Nanobody variants against a small peptidoglycan-associated lipoprotein

A proline set within a helix, beside an exposed β-strand, marks this site on the small peptidoglycan-associated lipoprotein of Bacillaceae. All structures and binding effects here are computed predictions, not measurements.

Target sequence: MKGLPLLFIASLLFITSSCNHVDSKKDLNIDQNIKQLIFFTDDQAYEQEVSYYDAIIELKKDFPIDIKNMKIITAKNARKYYDQFDIDRCPAILLVYNDQILVKVKGEATKEQIVAPINSALEKK

Starting nanobody: EVQLLESGGGEVQPGGSLRLSCAASGFTFSDDDMSWYRQAPGKQREWVSVITTKGSTYYAESVKGRFTISRDNAKNTLYLQMSSLRAEDTAVYYCAKSSGGVVGNEPEYWGQGTLVTVKP

A model of the two together, with the target as the first chain:
Amino acid sequence: MKGLPLLFIASLLFITSSCNHVDSKKDLNIDQNIKQLIFFTDDQAYEQEVSYYDAIIELKKDFPIDIKNMKIITAKNARKYYDQFDIDRCPAILLVYNDQILVKVKGEATKEQIVAPINSALEKK
Amino acid sequence: EVQLLESGGGEVQPGGSLRLSCAASGFTFSDDDMSWYRQAPGKQREWVSVITTKGSTYYAESVKGRFTISRDNAKNTLYLQMSSLRAEDTAVYYCAKSSGGVVGNEPEYWGQGTLVTVKP
């Protein structure tokens, strides 16, 4: 049956394509109506990420809700998001809103380099 | 096209002061956070300061209390007032910004730099 094999193949391709396109956003469960912090971390390399943890502690003083709601993605799972967020390694911290990246800090950074842009973007309504 | 042009560098005695300027064009200056970086001879480029679109300021620990970043959005100009200069402040100073409203620690656009020399 030519029609049945073609429909089956087209259905599989459509389902696979839709699932791949949607899975990355649904997997993170990001609410597009809020500013979402996302921290990509390698918990096997904690010493190299001290400035990021110090920045999170400082940001928690003024933005406790945003820090509580922060999504943490470990290195095991981080690589599938690299192309989507235009990052290439851990550590990285992002602030996203309405499908746009507002803040991206990646790699070696001081606490102040992390706090400043996130503080600035969270202060805006 | 984005252009950033630093000026105001020169030689100064320890304890002296300099004011750096960065003339910006090719983008809406008031929409972007603006940063200063510096590079000492033989060292990697390091962040110095940032001023946000709302005027909040942040500094590297090594310059806090001595340097003041400011901006004049009407003149599309970024400033760095440097006071109590020390020999370790000797560097080429760069004005920098990230692209497209994304704020981060990897600027896409840099000026050519202005040399500050603090005599030993």

Numbering runs sequentially along each chain and follows no antibody scheme. The nanobody's CDR3 lies along the target strand from I101 to K106, while CDR2 and framework W47 face the helix carrying that proline, P117. Each variant is built on the current lead, initially the starting nanobody, and compared with it.

We begin with E to Y at position 106 in CDR3, where the glutamate rests against target K106 and forms a salt bridge with it. As modeled, the mutation appears to impair binding. The variant cannot be placed reliably, but losing the charge pair is a likely cause.

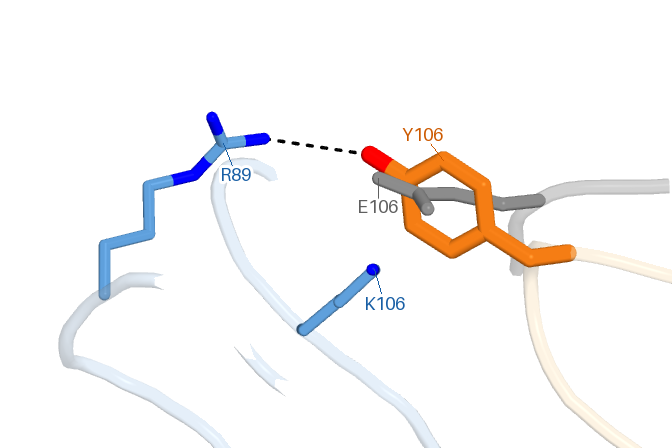
E to Y at position 106, with the old side chain gray, the new one orange, and target R89 and K106 blue. Here and below, any dashes link polar atoms that lie close in one sampled model; the text goes by what most predictions agree on, which may be fewer bonds.

Binder V103 makes backbone-to-backbone hydrogen bonds with target L102 and K104 and leans on P117. Following V to W at position 103, predicted binding is reduced. No dependable pose emerges; a broad, rigid ring may fit poorly between strand and helix.

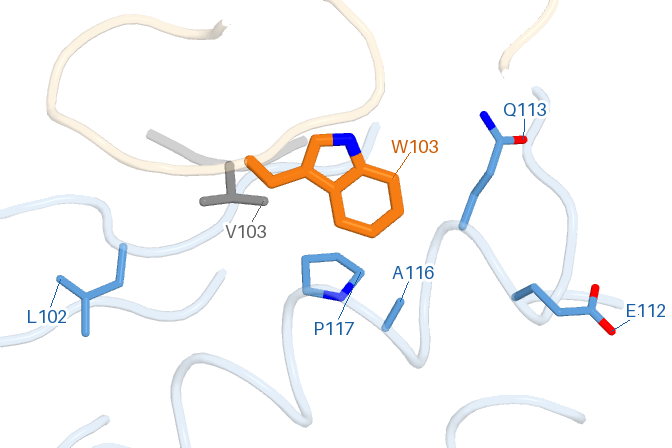
V to W at position 103, with target L102, A116 and P117.

N to Q at position 105 lengthens a side chain that contacts target V105 and hydrogen bonds to the backbone of K106 and E108. Modeled in the complex, this variant is seemingly a weaker binder. Its placement is uncertain, though the extra methylene could carry the amide past its partners.

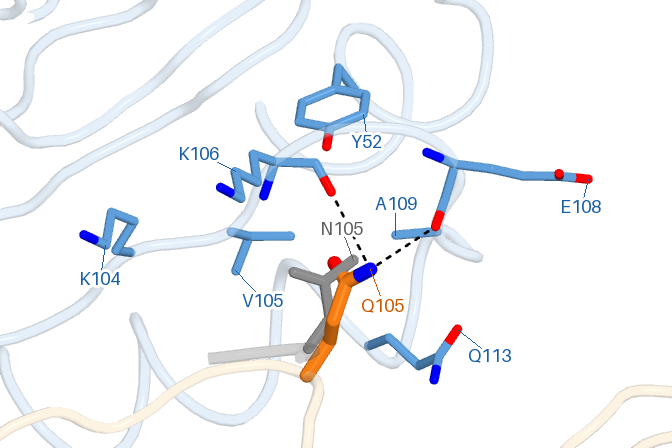
N to Q at position 105, with target V105, K106 and E108.

N to S at position 105 puts a short hydroxyl in place of that same backbone-binding amide. When this is modeled, the complex is destabilized. There is no trustworthy geometry to inspect, but serine may fall short of the target backbone.

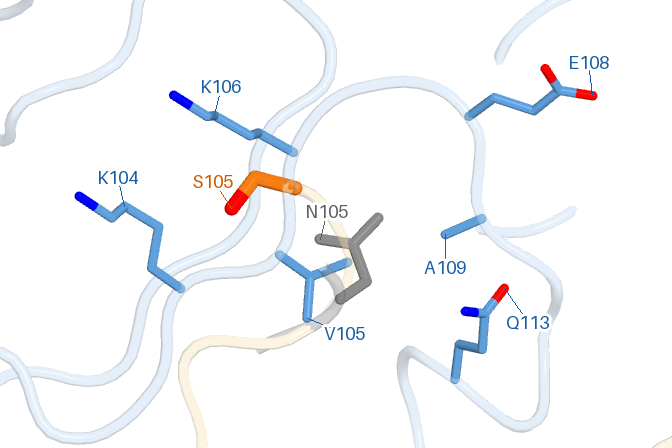
N to S at position 105, laid onto the earlier design's pose, with target V105, K106 and E108.

In CDR1, D to H at position 33 replaces an aspartate that only grazes target S120. The mutation appears to weaken binding in the model. The histidine cannot be located with confidence, and so faint an original contact does not explain the loss.

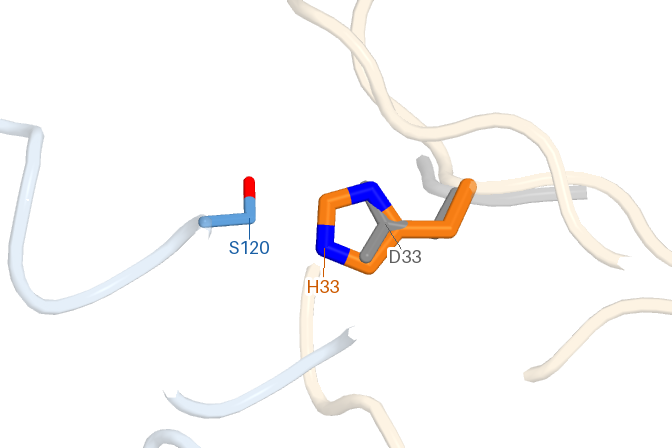
D to H at position 33, with target S120.

N to L at position 105 offers a similarly sized hydrocarbon where asparagine meets target V105 and the nearby backbone. Following this mutation, computed binding falls, again without a reliable pose. Taken with glutamine and serine, leucine suggests that the position needs both asparagine's reach and its hydrogen bonding.

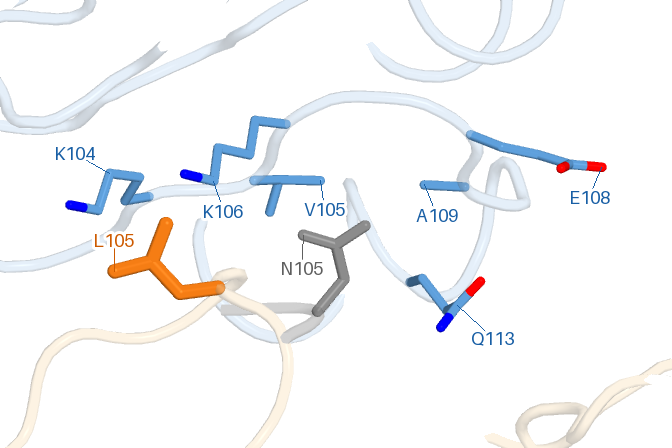
N to L at position 105, laid onto the earlier design's pose, with target V105, K106 and E108.

In CDR2, Y to L at position 58 removes a ring that lies on target A116 and a hydrogen bond to N119. The modeled variant seems to bind less well. Its orientation is unresolved, but leucine presumably replaces neither the flat face nor the hydroxyl.

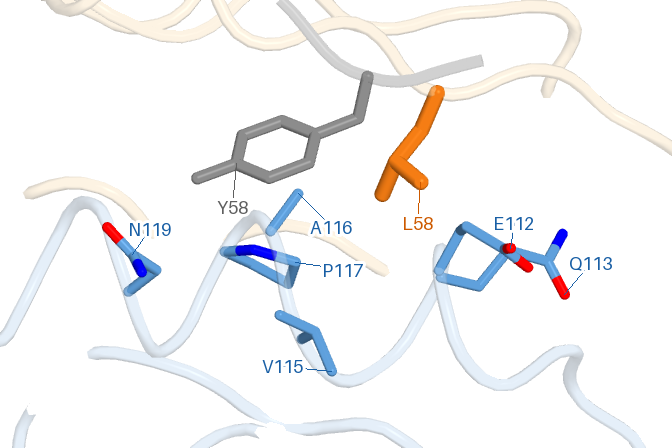
Y to L at position 58, with target V115, A116 and N119.

Nearby, S to K at position 56 replaces a serine that just brushes target E123. When the lysine is modeled, the complex is stabilized, and this variant becomes the current lead. The lysine makes only glancing contact with target D62, N119 and E123, while binder N105 loses its hydrogen bond to the target E108 backbone. Attraction to D62 and E123 is a plausible explanation, although no salt bridge appears.

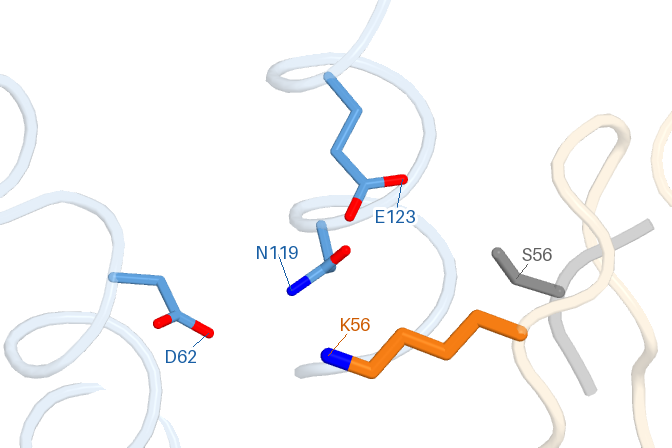
S to K at position 56, with target D62, N119 and E123.

K to D at position 54 reverses the charge of a residue that, in this lead, lightly touches target E123. Following the reversal, predicted binding is reduced. The aspartate sits close to E123, and repulsion probably outweighs a new hydrogen bond from binder K56 to target N119.

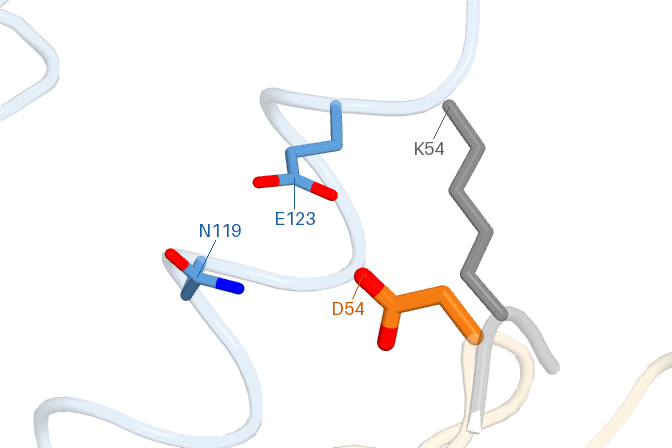
K to D at position 54, with target N119 and E123.

V to T at position 103 swaps a methyl for a hydroxyl on the residue that pairs with target L102 and K104 and touches P117. This appears to enhance modeled binding, so threonine joins K56 in the current lead. The backbone pairing persists while the packing against P117 disappears. These contacts do not explain the gain, though the spot may suit a polar group.

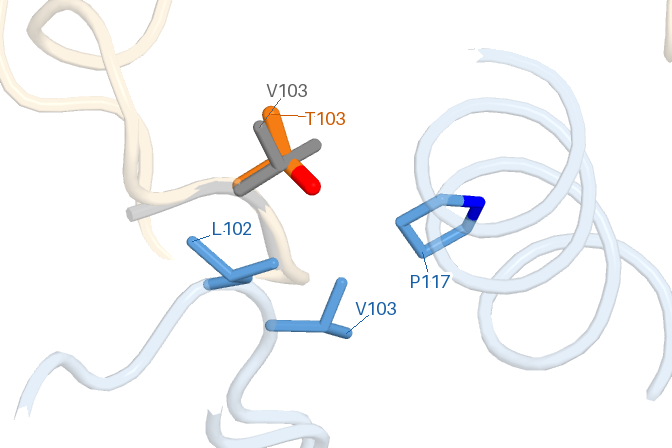
V to T at position 103, with target L102, V103 and P117.

Binder D33 now hydrogen bonds to target S120. Following D to Q at position 33, predicted binding drops sharply. Glutamine lies against target P117 and gives up the bond to S120. Since histidine also fares poorly, the short carboxylate seems to be what matters.

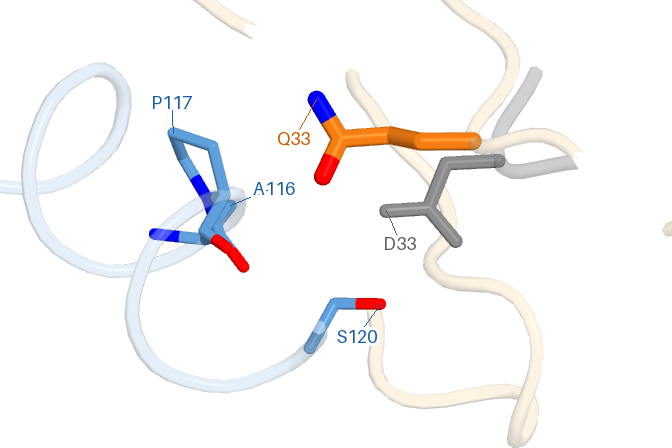
D to Q at position 33, with target A116, P117 and S120.

Y to T at position 58 shrinks a side chain that now covers target V115 and A116. In the modeled complex, this variant is seemingly a much weaker binder. No convincing pose is found, but as with leucine, losing the ring's broad contact with the helix is the likely cost.

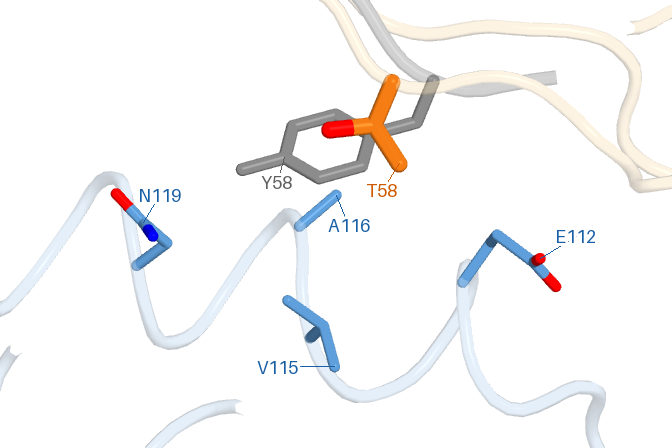
Y to T at position 58, with target V115, A116 and N119.

G to W at position 101 adds bulk where CDR3 skims target I101 and L102. When it is modeled, the complex is less stable. Tryptophan makes only marginal contact with L102, so it may restrict the loop's backbone while burying little in return.

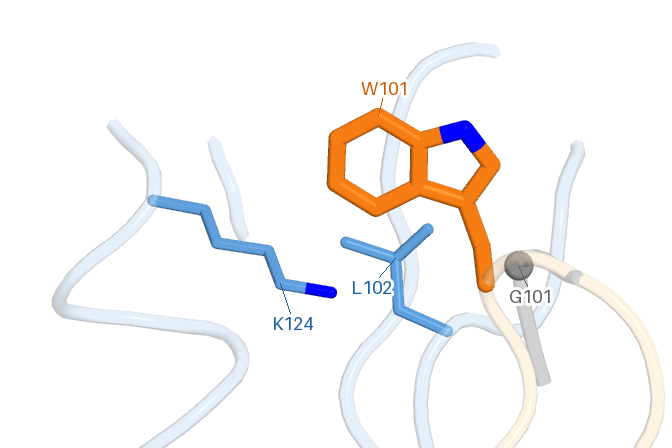
G to W at position 101, with target L102 and K124.

Next is T to R at position 103, where threonine holds target L102 and K104 through its backbone. The mutation appears to strengthen predicted binding, and the variant becomes the current lead. Arginine keeps the pairing, extends over target P117, S120 and A121, and hydrogen bonds to S120. Binder K54 also gains a hydrogen bond to the target K124 backbone. A flexible stem with a polar tip probably lets one residue engage both strand and helix.

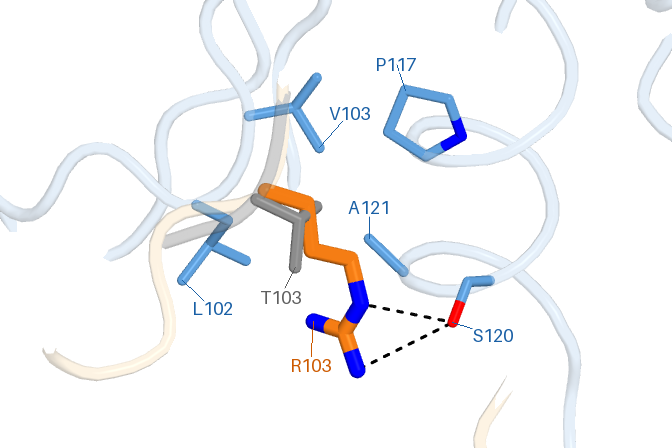
T to R at position 103, with target L102, P117, S120 and A121.

R to F at position 103 exchanges that link between target strand and helix for an aromatic residue. Following the exchange, computed binding is greatly reduced. Phenylalanine retains the backbone pairing and helix packing and even reaches target K124, but the S120 hydrogen bond is gone. Binder K54 also loses its bond to K124, and binder V102 its contact with target I101. As with tryptophan, a rigid ring may disturb how the loop sits.

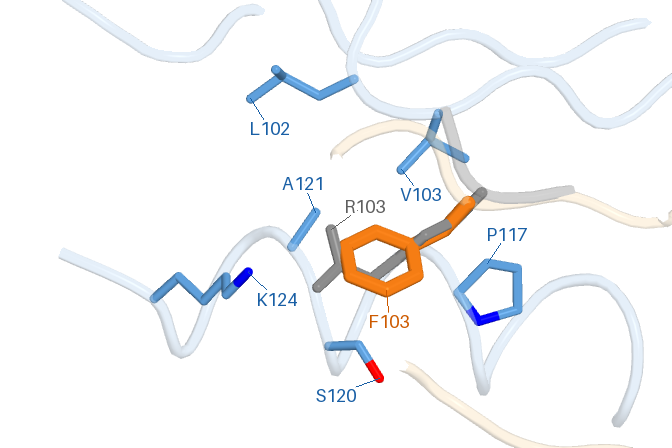
R to F at position 103, with target P117, S120, A121 and K124.

V to Y at position 102 enlarges the side chain resting on target I101. Modeled with the target, the variant seems a far weaker binder. Tyrosine touches both I101 and K104, but target K124 now lies near the like charge of binder R103 and loses its backbone hydrogen bond from binder K54. The ring may shift the interface enough to cost more than it adds.

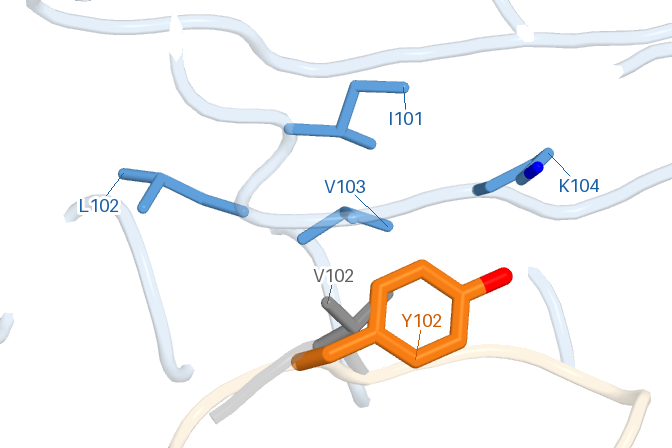
V to Y at position 102, with target I101 and K104.

The best design overall carries S to K at position 56 and V to R at position 103, the latter by way of threonine. It is predicted to bind far better than the starting nanobody, with moderate confidence in the modeled interface.

Final sequence: EVQLLESGGGEVQPGGSLRLSCAASGFTFSDDDMSWYRQAPGKQREWVSVITTKGKTYYAESVKGRFTISRDNAKNTLYLQMSSLRAEDTAVYYCAKSSGGVRGNEPEYWGQGTLVTVKP

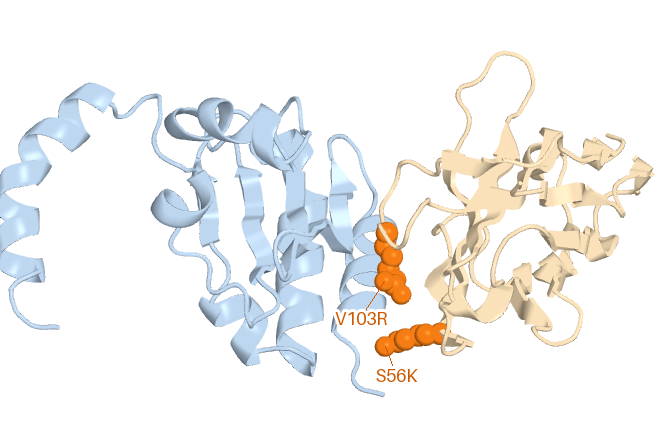
The whole final complex, with the target pale blue, the nanobody pale orange, and its changed side chains, K56 and R103, as orange spheres.

The predictions favor a binder that holds the target's strand and helix together. Along the strand, that means backbone pairing from binder position 103, a compact valine at 102 against target I101, asparagine at 105 for the target backbone, and glutamate at 106 opposite target K106. On the helix, they favor arginine at 103 and aspartate at 33, both hydrogen bonding to target S120, and tyrosine at 58 across V115 and A116. Framework W47 and K64 add packing and a salt bridge at target E112, though neither is varied here. Lysines at 54 and 56 suit the surface around target E123. The models disfavor an acid at 54, aromatic rings at 101 through 103, and added packing that comes at the expense of hydrogen bonds.